# Designing a helical minibinder against a cupredoxin-like domain

The site on this target, an EfeO-type cupredoxin-like domain-containing protein from Actinomycetes, poses a problem of mixed chemistry. Its strands and loops set acidic and basic side chains among hydrophobic ones. A binder must cover the nonpolar surface while finding partners for the polar groups it takes away from water.

Target sequence: MTPHPRTLLPAVCAAALLAAACGGQPAAPGAITVQASDTVCTLSATSAPAGTVRFDITNTGSQVTEFYLYGEGDQIIGEVENIGPGLTRTLIADVPQAGRYTTACKPGMRGEGIRGEFTVTG

Starting binder, 63 residues with two helices: NLLYYFYNLFMYIDEQMQEYFQRRRRRARRRGRGGDDDYYYYSYRRFSRLMMRFMEFLRRRYA

The predicted pose of the binder on its target:
């Protein structure tokens, strides 16, 4: 039981307030946003249709981080590295095969990463 | 600070290079020619990771 992670709902609602032409740019439609910190790896969605998938990874931590999309056996489907604190980088991956994948944020560029399931639907 | 200027320049160039290799590898895979592009990407990747670790070492030591 983890009642504190519910703060994601307010962030989703805030993203719906897109129309600010002068303040900042909202995430691209269809892109999955990733909030990568030193301790968590939070995706805006954990599934996407087969085809081209876009991830926008923002490093909110203090360590340089990286983001991976893994297939079976940790085969690297796509990756983006060297994401400095406060920076956002984009991974665009072709994932034509439906199935179960793994996402990983790797703060400090070491270890197995903070992993999650990612489902690609047909 | 001069170290931060070099750090930021490296981060910008590396972002451009990673985007370039991502596009190149996607194009090659759609055309059925992905194997050789992996070699060049992994060569760059080794270099960029070494540079990143070096820049982080300097940042921690002198910042």
């Amino acid at each position: 039981m983890t009642p504190h992670p519910r703060t994601l709902l307010p962030a989703v609602c805030a993203a719906a307030l897109l129309a600010a032409a002068c303040g900042g740019q909202p995430a691209a439609p269809g892109a999955i946003t990733v909030q990568a910190s030193d301790t968590v790896c939070t995706l805006s969605a954990t599934s996407a249709p087969a085809g081209t998938v876009r991830f926008d990874i923002t490093n909110t931590g203090s360590q340089v981080t990286e983001f991976y999309l893994y297939g079976e056996g940790d085969q690297i489907i796509g990756e983006v590295e060297n994401i400095g604190p406060g920076l956002t980088r984009t991974l665009i991956a072709d994932v034509p095969q439906a199935g179960r994948y793994t996402t990983a944020c790797k703060p400090g560029m070491r270890g197995e990463g903070i992993r999650g399931e990612f489902t690609v639907t047909g | 600070n001069l170290l931060y200027y070099f750090y930021n320049l490296f981060m910008y160039i590396d972002e451009q290079m990673q985007e370039y290799f991502q596009r190149r590898r996607r194009r090659a895979r759609r055309r059925g020619r992905g194997g050789d592009d992996d070699y060049y990407y992994y060569s760059y990747r080794r270099f960029s990771r070494l540079m990143m670790r070096f820049m982080e070492f300097l940042r921690r030591r002198y910042a």

All structures and binding outcomes here are computed, and none is measured. Each step mutates the incumbent, the best design so far, and is judged against it.

Step 1. For the M11F variant, binding probably deteriorates sharply. Binder M11, in helix 1, rests against target L87 and makes a backbone hydrogen bond to R89. Phenylalanine keeps both and also reaches V64, N82 and G84. Farther along, however, binder Q22 gives up target T90, L91 and I92 for the E79 backbone. The rigid ring may change how the binder sits, at a cost that added contacts do not repay.

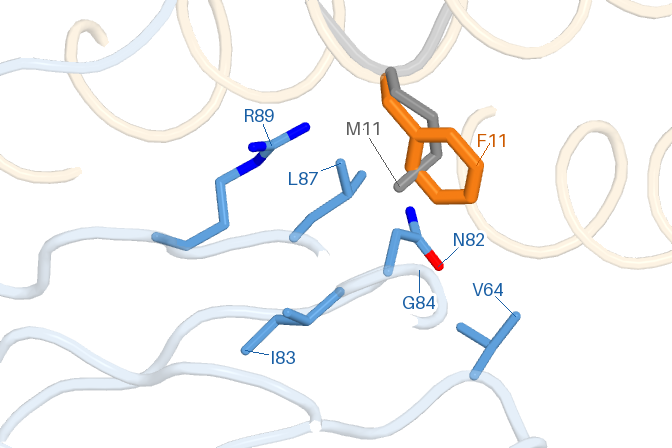
M11F near target V64, N82, L87 and R89, with the old side chain gray, the new one orange and target residues blue. Only one of the repeated predictions is pictured each time, with dashes for its possible hydrogen bonds; the text follows the consensus of the predictions, so the two can differ.

Step 2. The R30L variant is predicted to associate less readily than the incumbent. Binder R30, in helix 1, forms a salt bridge with target D94, whereas leucine finds no lasting partner. Binder R26 takes up a bridge to D94 but releases the target's I92 backbone. This suggests that one arginine cannot fully replace the pair.

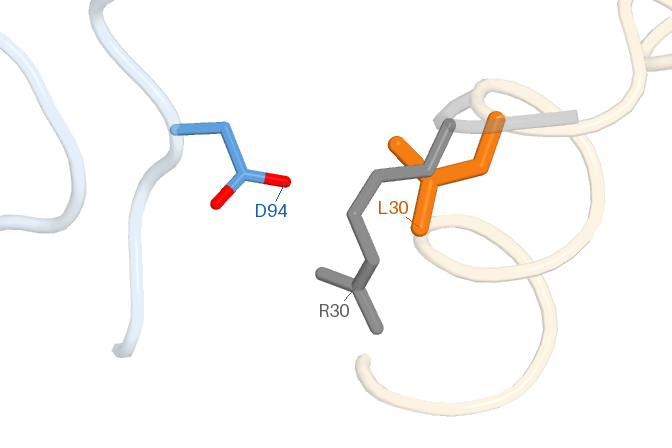
R30L beside target D94.

Step 3. The predicted result for D14N is a large loss. Binder D14, in helix 1, hydrogen-bonds to target N82 and forms a salt bridge with R89. With asparagine, no reliable bound arrangement emerges. Since the amide keeps nearly the same shape, the missing charge is the likely cause.

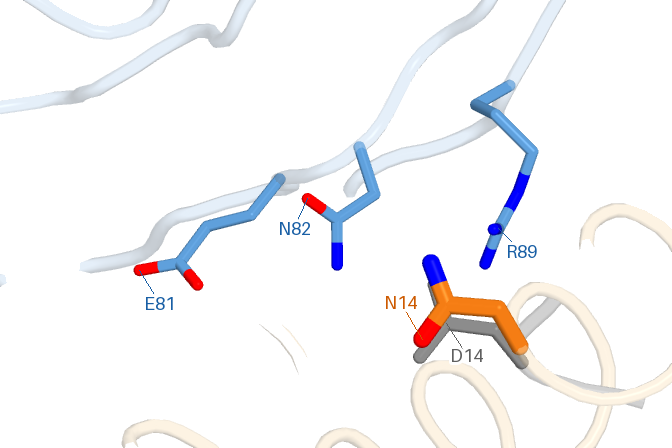
D14N with target E81, N82 and R89.

Step 4. With Q18N, binding probably weakens greatly. Binder Q18, in helix 1, lies against target E81 and hydrogen-bonds to its backbone. Asparagine, one methylene shorter, only grazes E81 and R89, and binder R45 loses its hydrogen bond to target Y68. The amide apparently needs glutamine's reach.

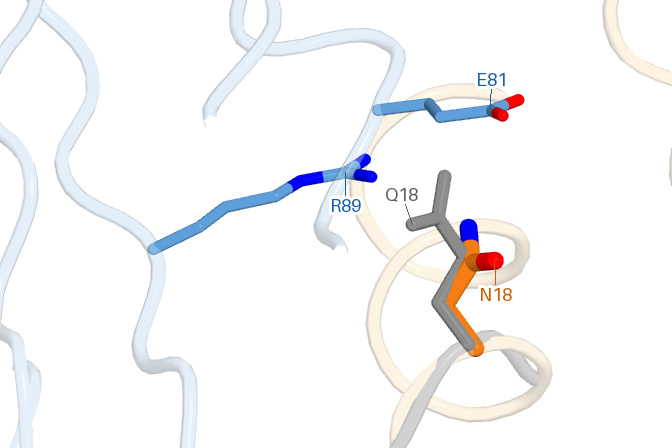
Q18N with target E81 and R89.

Step 5. The variant combining M11Y, E15Q and M52Y is expected to bind less well than the incumbent. Binder Y11 retains target L87 and adds a hydrogen bond to R89, but Q15 largely withdraws from R89. In helix 2, Y52 keeps target V64 and N82 while losing M109. The binder shifts, perhaps to accommodate the rings, though no single mutation can be blamed.

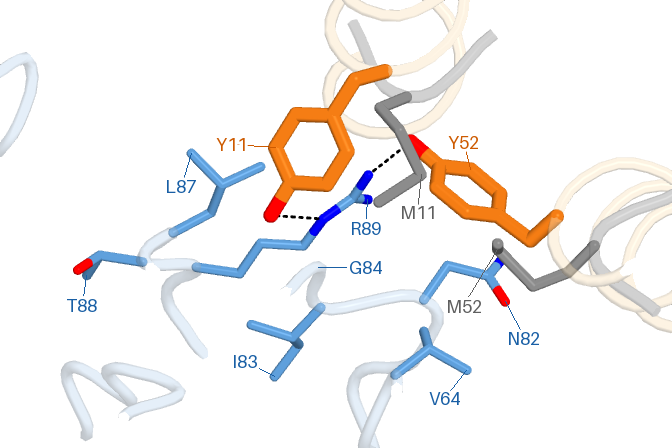
M11Y and M52Y with target V64, N82, L87 and R89.

Step 6. The computed verdict on R26V is a loss. Binder R26, in helix 1, lies across target I92 and D94 and hydrogen-bonds to the I92 backbone. Valine retains only contact with D94, presumably because it lacks both the length and the hydrogen-bond donors to engage I92.

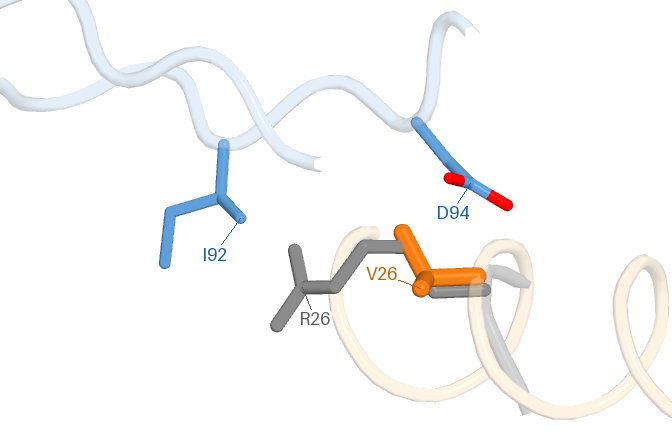
R26V with target I92 and D94.

Step 7. With R26I, R29N and R45Q together, binding probably deteriorates severely. The model cannot place this variant with confidence. In the incumbent, binder R26 holds target I92 and R29 merely brushes I77, while R45, in helix 2, hydrogen-bonds to Y68 and forms salt bridges with E79 and E81. Removing positive charge opposite those glutamates is plausibly costly, but its share cannot be separated.

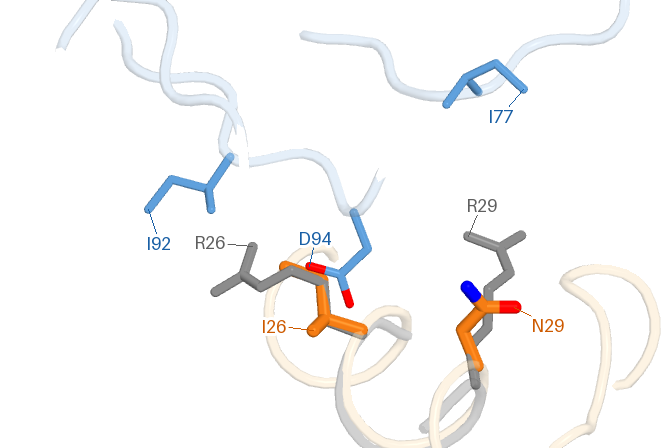
R26I and R29N with target I77, I92 and D94, the variant overlaid on the incumbent's pose.

Step 8. The M52A variant is predicted to associate more readily, and becomes the incumbent. Binder M52 contacts target V64, N82 and M109. Alanine touches only N82, while neighboring binder R53 now settles against M109. A small, helix-favoring residue may let helix 2 fit more comfortably against these loops.

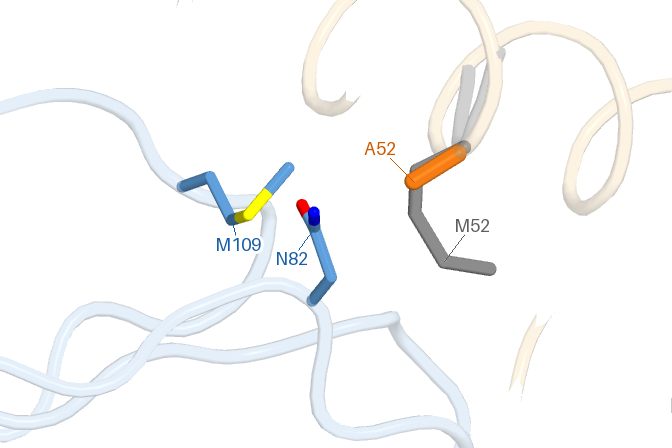
M52A with target N82 and M109.

Step 9. The prediction for M11F, now on the A52 background, is a large loss. The ring again adds target V64, N82 and G84 to methionine's contacts, and binder Q22 again releases T90, L91 and I92. Trimming position 52 evidently does not make phenylalanine acceptable.

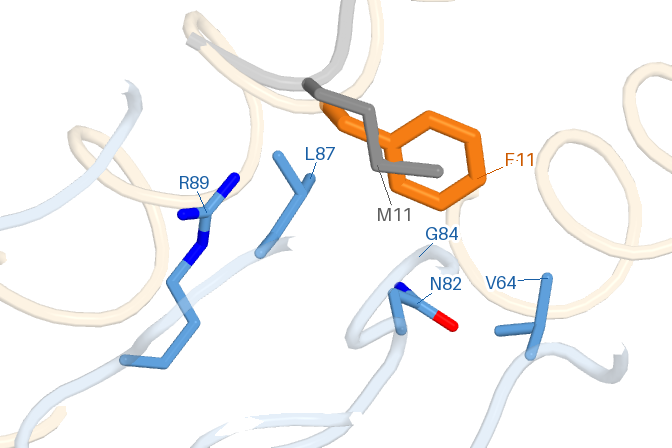
M11F with target V64, N82, G84, L87 and R89.

Step 10. For the E56F variant, binding probably improves, and the mutation is kept. In the incumbent, binder E56 of helix 2 touches target P85. Phenylalanine covers Q63 and V64 as well, and binder S48 gains a backbone hydrogen bond to target N82. An aromatic face likely suits the nonpolar valine and proline better than a carboxylate does.

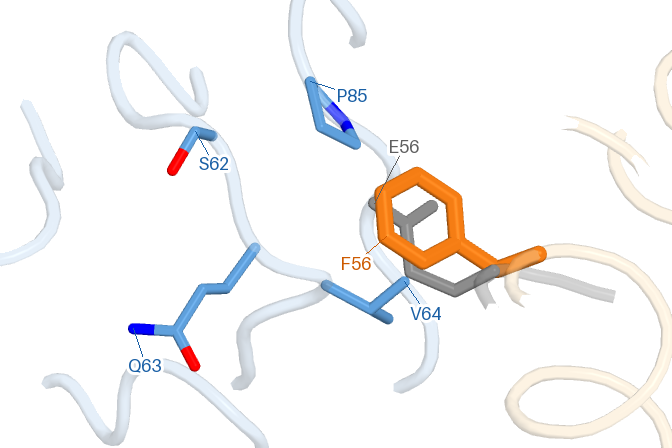
E56F with target S62, Q63, V64 and P85.

Step 11. With A52 and F56 in place, M11F is predicted to bind far less readily than the incumbent. Phenylalanine matches methionine's contacts with target N82, L87 and R89. Binder E15 gains a salt bridge to R89, while S48 loses its backbone hydrogen bond to N82. Q22 holds this time, so its displacement cannot be the whole explanation, and the contacts do not account for so large a penalty.

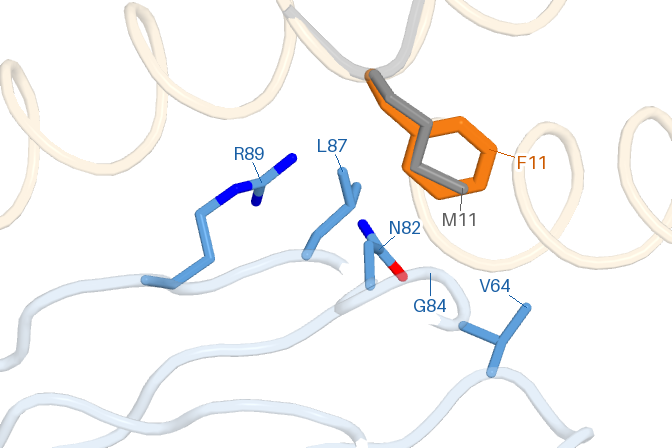
M11F with target V64, N82, G84, L87 and R89, the old binder overlaid on the new pose.

Step 12. The computed call for Q16K, D37V and R59L together is a gain, and all three are carried forward. Binder position 16 is in helix 1, and 37 and 59 are in helix 2. None maintains contact with the target before or after. The contacts offer no explanation, although an effect on the binder's fold or charge distribution is possible.

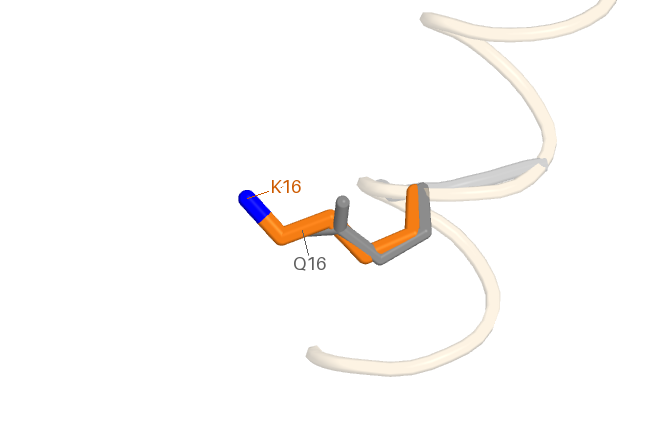
Q16K, with no target residue near enough to draw.

Step 13. With M11E, R49H and R53N, binding probably falls steeply. Binder E11 gains a salt bridge to target R89 and a hydrogen bond to the G84 backbone. In helix 2, however, H49 loses arginine's bridges to target E66 and E81 and its bond to the M109 backbone. N53 gives up backbone bonds to G108 and M109. Dismantling this network may outweigh both the new bridge and the removal of a positive charge near target R110.

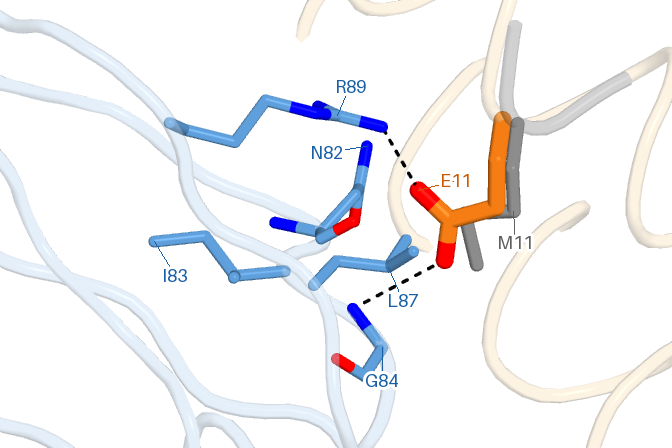
M11E with target N82, G84, L87 and R89.

Step 14. The variant carrying M11E, R30Y and S48D is expected to associate much less readily. Binder E11 again pairs with target R89, but Y30 abandons D94, leaving R26 to bridge it. In helix 2, D48 loses serine's hydrogen bonds to target N82 and brings a negative charge near E81. Repulsion there is plausible, and the lost R30 bridge recalls step 2, but neither is isolated here.

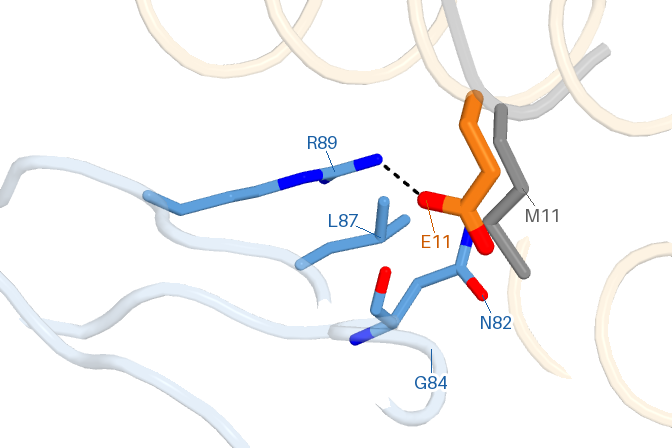
M11E with target N82, G84, L87 and R89.

Step 15. The predicted outcome of Q18Y is a large loss. Tyrosine leaves target E81 to contact E79 and V80, hydrogen-bonding to the E79 backbone. Binder D14, Q22 and R26 lose contacts with target N82, L91 and I92, respectively. Together with step 4, this suggests that position 18 needs an accurate fit to E81, which neither the shorter nor the bulkier residue supplies.

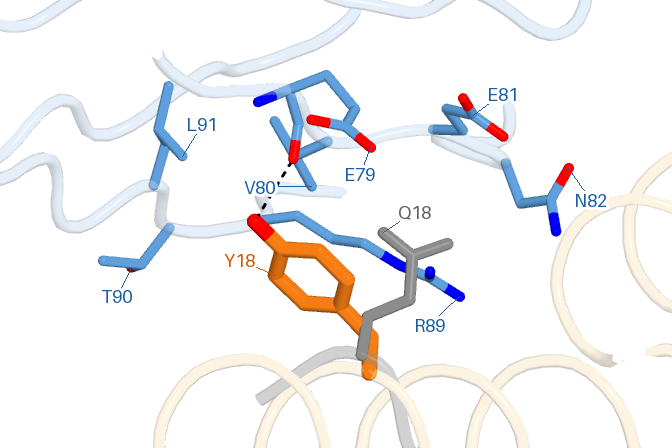
Q18Y with target E79, V80, E81 and L91.

Step 16. For the variant with M11S, D14Y and Y41W, binding probably deteriorates greatly. No dependable complex is modelled. The replaced binder residues engage target L87 (M11), N82 and R89 (D14), and E79 (Y41, in helix 2). Step 3 suggests that losing aspartate could suffice, so little can be concluded about the other mutations.

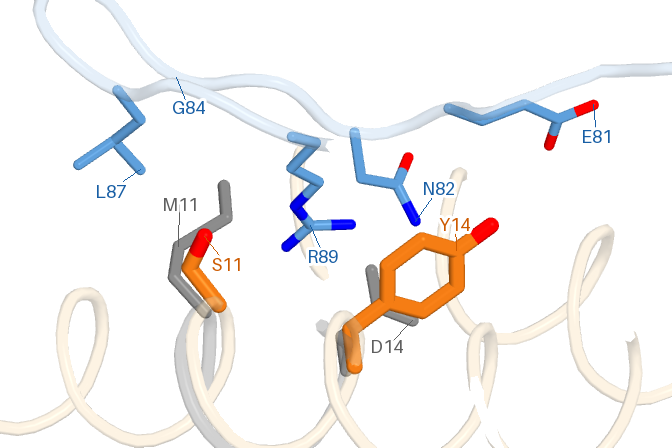
M11S and D14Y with target N82, L87 and R89, the variant overlaid on the incumbent's pose.

Step 17. Combining E15Y, S48N and F56W is predicted to make association much less favorable. Binder Y15 adds contacts with target V80 and the T90 backbone, but N48 loses serine's hydrogen bonds to N82. W56 keeps V64 and P85, exchanging Q63 for a bond to the S62 backbone. Meanwhile binder M11 and D14 lose their bonds to target R89, and Q22 its bond to T90. The larger side chains may collectively unseat helix 1.

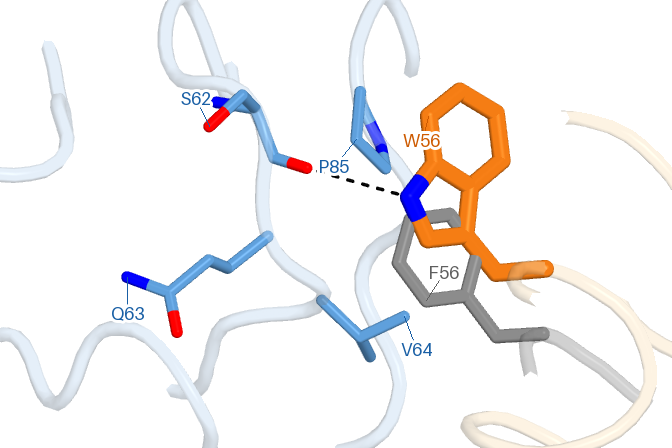
F56W with target S62, Q63, V64 and P85.

Step 18. The computed call for E15R is essentially no change, and the incumbent stays. Either side chain at binder position 15 rests against target R89. Tolerance of charge reversal suggests that this contact depends more on a long side chain than on its charge.

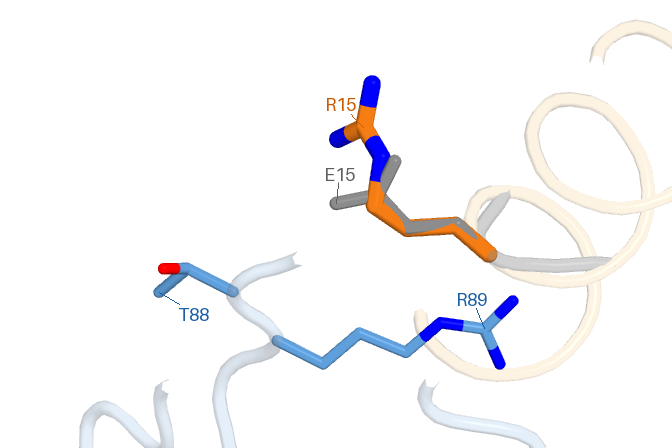
E15R with target T88 and R89.

The best design is the incumbent from step 12, carrying Q16K, D37V, M52A, E56F and R59L. It is predicted to bind far better than the starting design, with a confidently modelled interface.

Final sequence: NLLYYFYNLFMYIDEKMQEYFQRRRRRARRRGRGGDVDYYYYSYRRFSRLMARFMFFLLRRYA

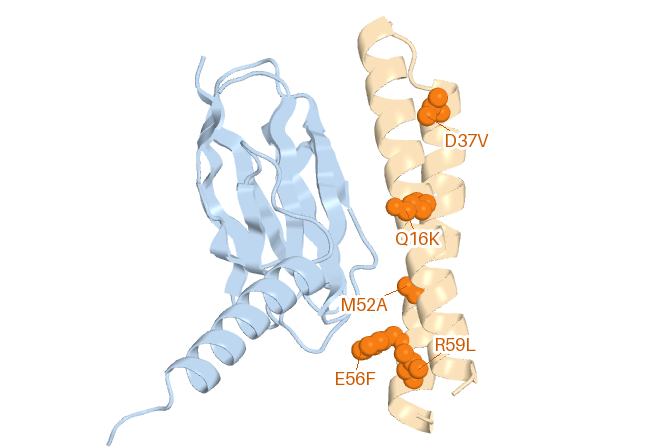
The final complex, with the target pale blue, the binder pale orange and the mutated side chains as orange spheres.

Against this target, the predictions favor a first helix with precisely placed polar groups: aspartate at binder position 14 for target N82 and R89, glutamine at 18 for the E81 backbone, and arginines at 26 and 30 for I92 and D94. Flexible methionine is preferred at 11, against L87, while 15 accepts either glutamate or arginine. Binder Q22, never mutated, bonds to the T90 and I92 backbone.

On helix 2, they favor a small residue at 52 and phenylalanine at 56, over target V64 and P85. Binder Y41, R45 and R49 serve the target's acidic E66, E79 and E81, while S48 holds N82 and R53 the G108 and M109 backbone. These appear worth keeping, though they were changed only in combinations. The predictions argue against aromatic rings at 11 or 18, a shorter amide at 18, and loss of charge at 14, 26 or 30, and more tentatively against an acid at 48, next to target E81.